Substitutions in a nanobody designed against an antibiotic biosynthesis monooxygenase

The target is an antibiotic biosynthesis monooxygenase from the Terrabacteria group, possibly a single domain of it.

Target sequence: MTTMFVRHKVNDYGQWKRAYDEVASVRKAKGVTAASVHRDAKDPNTIIITHQFQNLDAAMAFANSEDLKSAMMKAGVSGPPEFWFSEDIERTPY

Starting nanobody, numbered sequentially along the chain: QVQLVETGGGLVQPGGSLKLSCAASGSTSGLIGMGWYRQAPGKQRELVATMWGDLPIYSEDSVKGRFTISRDNAKNTVYLQMNSLKPEDTAVYYCNAVVLRYRQTNYWGQGTQVTVSS

The structures and binding effects described here may be plausible, but all are computed and none is measured.

The first mutant, L100→S/Y102→K, is predicted to bind worse than the starting design. Both substitutions lie in the binder's CDR3, where L100 rests against target A63, F83 and F85, its backbone hydrogen-bonding to N64, and Y102 leans on target L56. The mutant cannot be placed reliably on the target. Trading two greasy side chains for a small polar one and a charged one probably costs hydrophobic contact, though their effects cannot be separated.

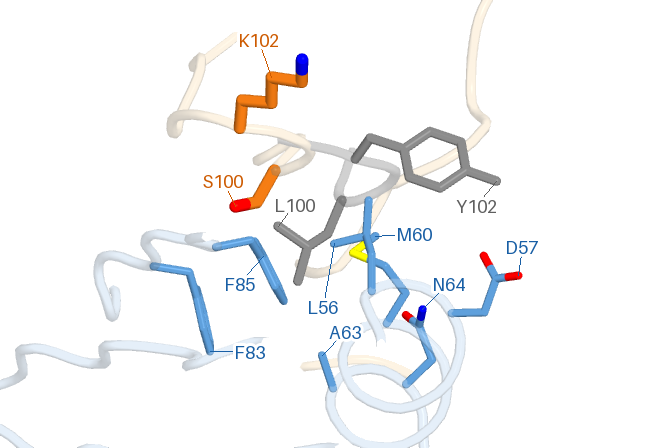
L100→S/Y102→K near target L56, A63, N64, F83 and F85, with old side chains in gray, new ones in orange and target residues in blue. In every panel, a dashed line is a polar contact in that particular model; the text goes by what most predictions agree on, which may be fewer bonds.

Think of I57→H as a predicted downgrade from the running best, still the starting design. I57, in CDR2, makes a main-chain hydrogen bond with G79 in a target loop. Histidine could make that bond too, yet no convincing pose emerges. Perhaps the β-branched isoleucine helps hold the backbone in the right shape.

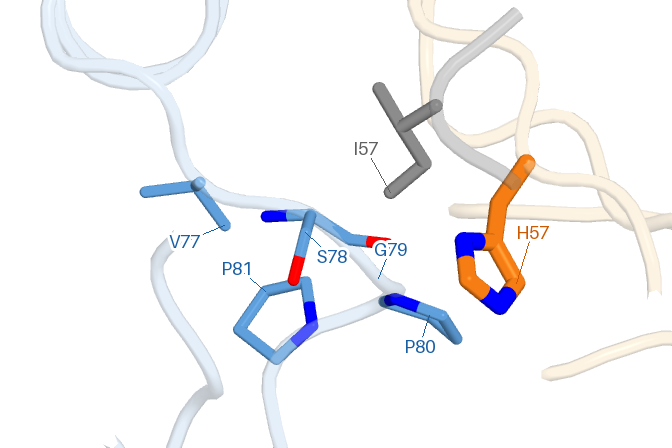
I57→H beside target S78, G79 and P80.

In the L100→V mutant, predicted recognition of the target is poorer than in the running best. Valine is still hydrophobic, but the binding mode becomes uncertain. Being a carbon shorter and branched nearer the backbone, it may fail to span the gap between the target's helix at A63 and its strand at F83 and F85.

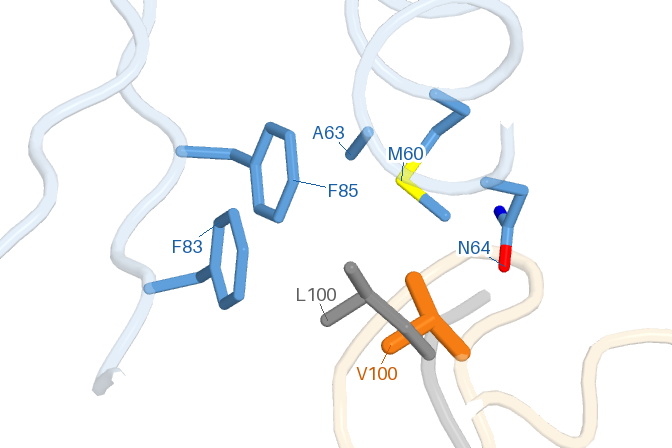
L100→V, laid onto the earlier design's pose, near target A63, N64, F83 and F85.

According to the structural model, R101→P/Y102→F decreases binding. The binder's R101 only grazes target M60, while Y102 lies against target L56, and the mutant has no dependable pose. Proline could distort CDR3, and phenylalanine lacks the tyrosine hydroxyl, but either or both might be responsible.

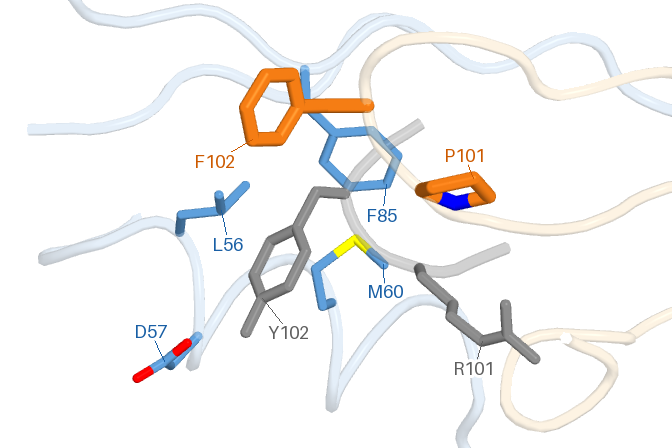
R101→P/Y102→F near target L56, D57 and M60.

Set against the running best, L100→F is predicted to be worse. An aromatic ring might seem a natural partner for target F83 and F85, which the leucine touches, but the model finds no settled arrangement. The site appears to select for shape as well as hydrophobicity.

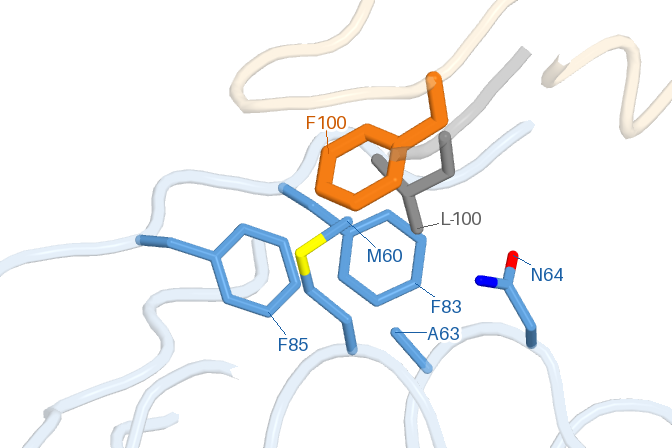
L100→F near target A63, N64, F83 and F85.

Q104→M amounts to a downgrade in predicted binding. This CDR3 glutamine hydrogen-bonds to the backbone of target F83, and with methionine the pose is uncertain. Methionine has similar reach but no amide, so it would probably leave that backbone group without a good partner.

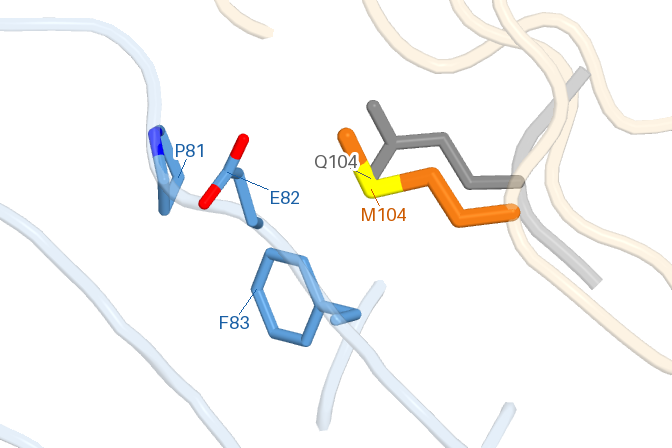
Q104→M beside target P81, E82 and F83.

With I57→R, modelled recognition is poorer than in the running best. Like histidine, arginine yields no reliable complex in which to find the main-chain bond to target G79. A long, charged side chain may be ill suited to this glycine- and proline-rich stretch of the target.

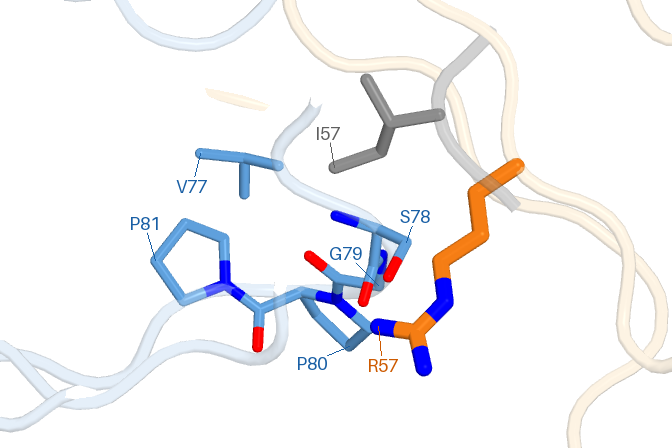
I57→R, laid onto the earlier design's pose, beside target S78, G79 and P80.

The model has L55→F greatly increasing binding. In CDR2, the leucine packs against target M73, whereas phenylalanine covers K69 and S70 as well. The broader ring probably gains by lying along the helix, against the methionine and the aliphatic part of the lysine. The binder's Y58 also picks up target S78, while its D54 comes near the like-charged target E66, evidently a tolerable cost. This mutant becomes the running best.

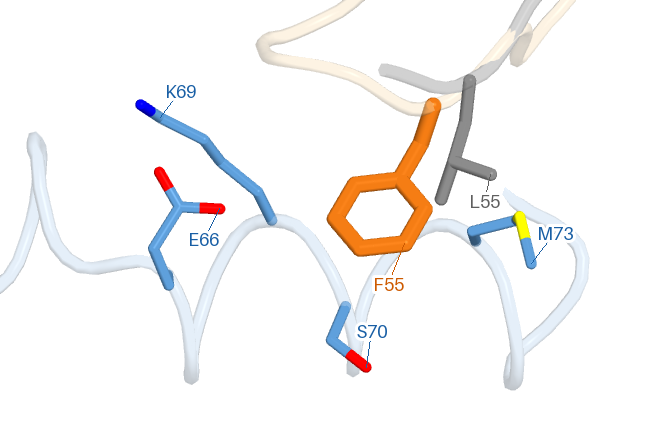
L55→F near target E66, K69, S70 and M73.

Compared with this new running best, Q104→Y is predicted to be far worse. The glutamine's hydrogen bond to the backbone of target F83 gives way to an unresolved pose. Tyrosine can form hydrogen bonds, but its hydroxyl sits at the end of a rigid ring. Together with the methionine result, this suggests that the site needs a polar group at just the right distance.

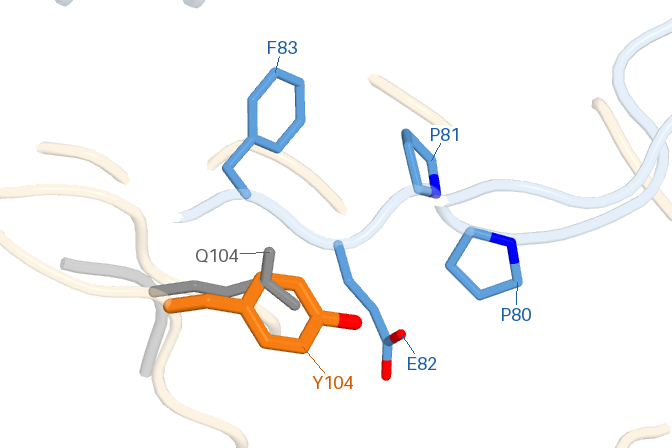
Q104→Y beside target P80, P81, E82 and F83.

Think of Y58→F as roughly neutral for predicted binding. Either ring at this binder position lies against target S78 and G79, so the hydroxyl seems to contribute little. The running best keeps its tyrosine.

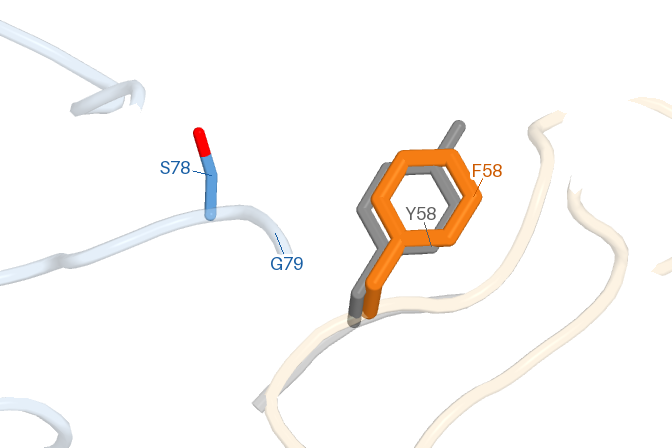
Y58→F against target S78 and G79.

In the P56→L/Y102→G mutant, computed recognition improves on the running best. Binder position 56 only brushes target M73, whether proline or leucine. In the running best, Y102 touches target L56 and M60 and hydrogen-bonds to D57, while the glycine merely skims M60 and F85. The binder also loses contacts from W52 to P80, I57 to M73 and L100 to F85, so the contacts do not explain the gain. Both substitutions could free the backbone, but neither can be credited alone. Both are carried forward.

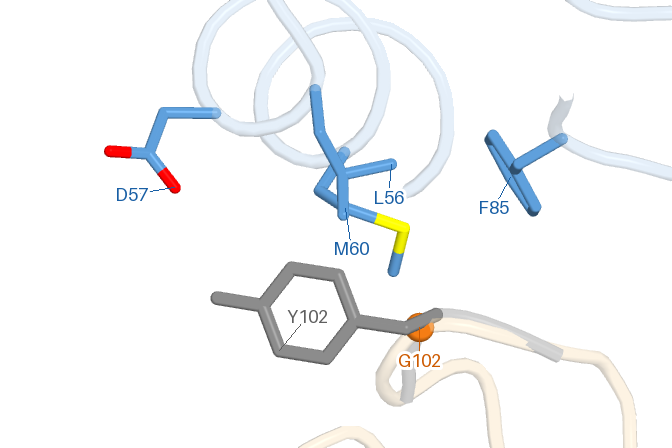
Y102→G near target L56, D57, M60 and F85.

According to the model, F55→W increases binding over the running best. Phenylalanine covers target K69, S70 and M73; tryptophan gives up S70 but adds M72 and V77. The larger indole seems to fill more of the hydrophobic surface where helix meets loop. Around it, the binder's T50 and I57 gain contact with target P80 and the L100 backbone bond to N64 is restored, while I32 and W52 leave K69 and Y58 leaves G79. W55 joins the running best.

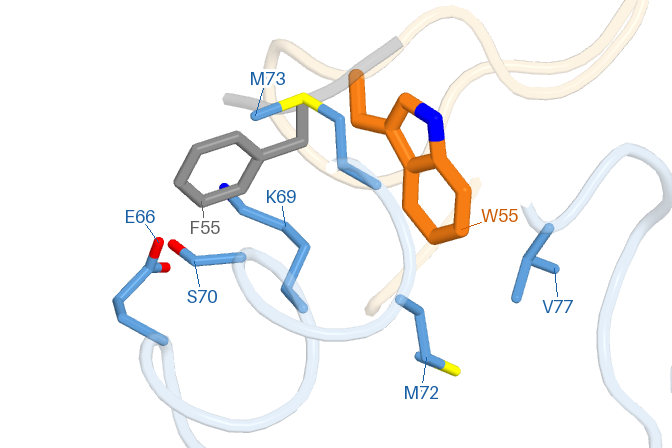
F55→W near target K69, S70, M72, M73 and V77.

D54→Y/L100→F comes out far worse than the running best in the prediction. By now the binder's D54 forms a salt bridge with target K69, and L100 nestles against A63, N64 and F83. The mutant has no trustworthy pose. Tyrosine cannot keep the charge pair, but L100→F was already unfavorable alone in the starting design, so the cost of losing the salt bridge is unknown.

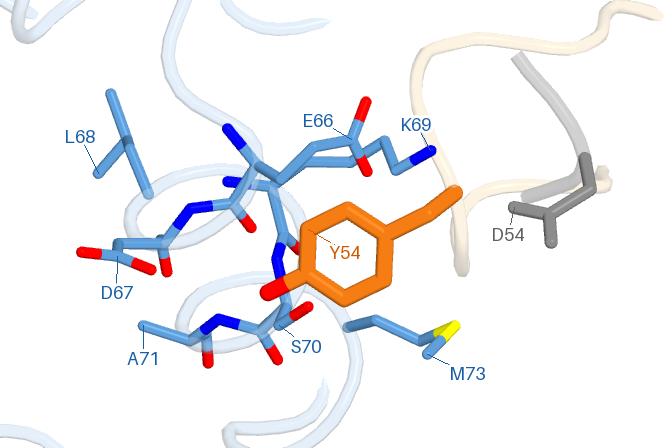
D54→Y, laid onto the earlier design's pose, near target E66, K69 and S70.

I57→Y is a large downgrade in expected binding. Isoleucine sits against target G79 and P80, whereas tyrosine shifts to S78 and G79 and hydrogen-bonds to the S78 backbone. The binder's W52 picks up P80, but L100 loses its backbone bond to N64. The new hydrogen bond apparently does not pay for the rearrangement. As with histidine and arginine, a larger, more polar side chain seems a poor replacement for the compact isoleucine.

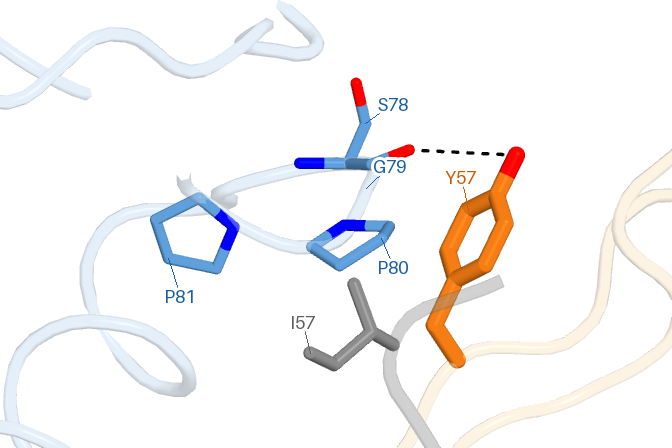
I57→Y beside target S78, G79 and P80.

In the W52→R mutant, predicted recognition is far poorer than in the running best. This CDR2 tryptophan rests on target P81 and F83, and with arginine the model cannot settle on a complex. Proline and phenylalanine rings suit a broad aromatic partner, and arginine probably offers too little nonpolar surface while bringing a charge that is costly to bury.

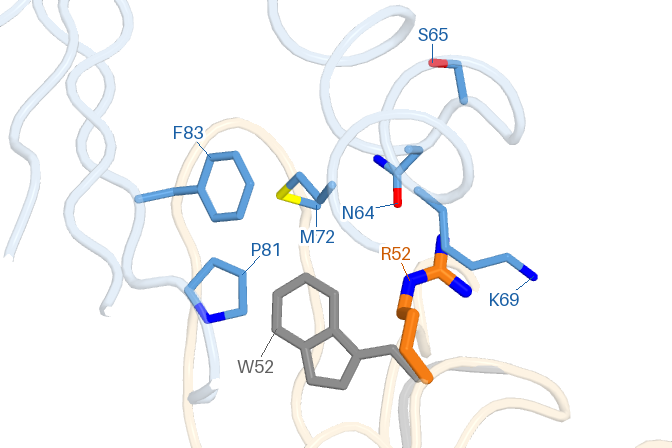
W52→R, laid onto the earlier design's pose, near target K69, P81 and F83.

The structural model indicates that L100→A sharply decreases binding. Leucine contacts target A63, N64 and F83, but the alanine mutant cannot be positioned with confidence. Alanine could still offer the backbone hydrogen bond to N64, so the likely loss is the side chain that fills the space between helix and strand.

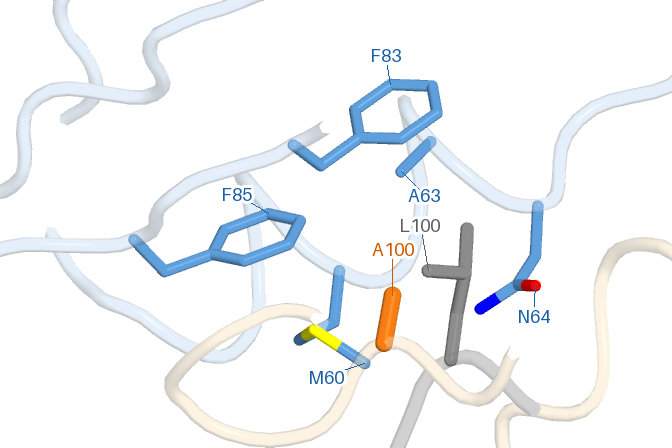
L100→A near target A63, N64 and F83.

Against the running best, L100→I is predicted to be worse. Isoleucine does hold a pose, touching target M60, N64, F83 and F85, but the A63 contact and the backbone bond to N64 are absent. Since the two side chains are the same size, the position of the branch probably matters. Smaller, larger and differently branched residues all fall short of leucine here.

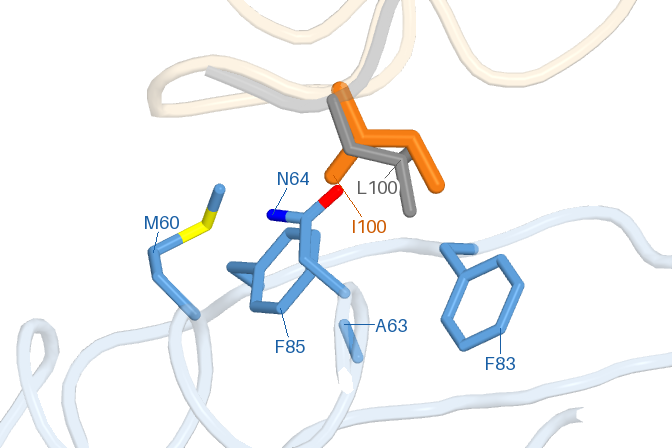
L100→I near target M60, A63, N64, F83 and F85.

The best design overall is the one reached with F55→W. It differs from the start by L55→W/P56→L/Y102→G, is predicted to bind far better, and has a confidently modelled interface.

Final sequence: QVQLVETGGGLVQPGGSLKLSCAASGSTSGLIGMGWYRQAPGKQRELVATMWGDWLIYSEDSVKGRFTISRDNAKNTVYLQMNSLKPEDTAVYYCNAVVLRGRQTNYWGQGTQVTVSS

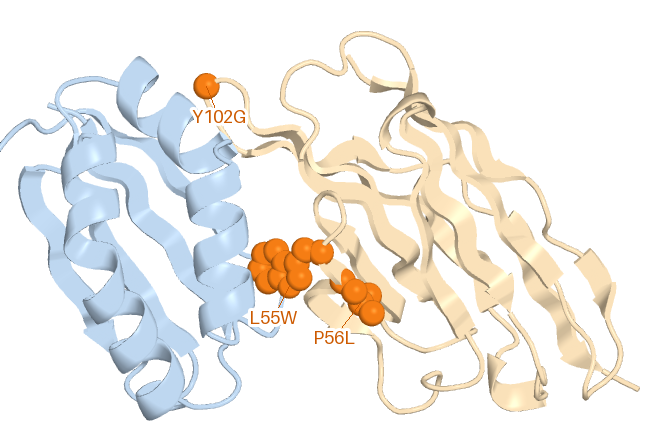
The whole final complex, with the target in pale blue, the binder in pale orange and the side chains that differ from the start as orange spheres.

For this target, the predictions favor a mostly hydrophobic interface built from CDR2 and CDR3. Binder position 55 does best with a large aromatic, tryptophan above phenylalanine above leucine, covering target K69, M72, M73 and V77. Tryptophan at 52 suits target P81 and F83, and a compact isoleucine at 57 suits G79 and P80, with the binder's L47 and T50 also meeting P80. Position 100 favors leucine specifically, against target A63, N64 and F83, with its backbone bonded to N64. Position 104 favors glutamine, whose amide reaches the F83 backbone. Aspartate at 54 pairs with target K69, although its worth is not tested alone.

There is more latitude at binder position 58, where tyrosine and phenylalanine are about equivalent, and at 102, where glycine is favored in combination with leucine at 56. The predictions argue against arginine at 52, bulky polar or charged residues at 57, changes of size or branching at 100, and side chains at 104 that cannot reproduce the glutamine's hydrogen bond.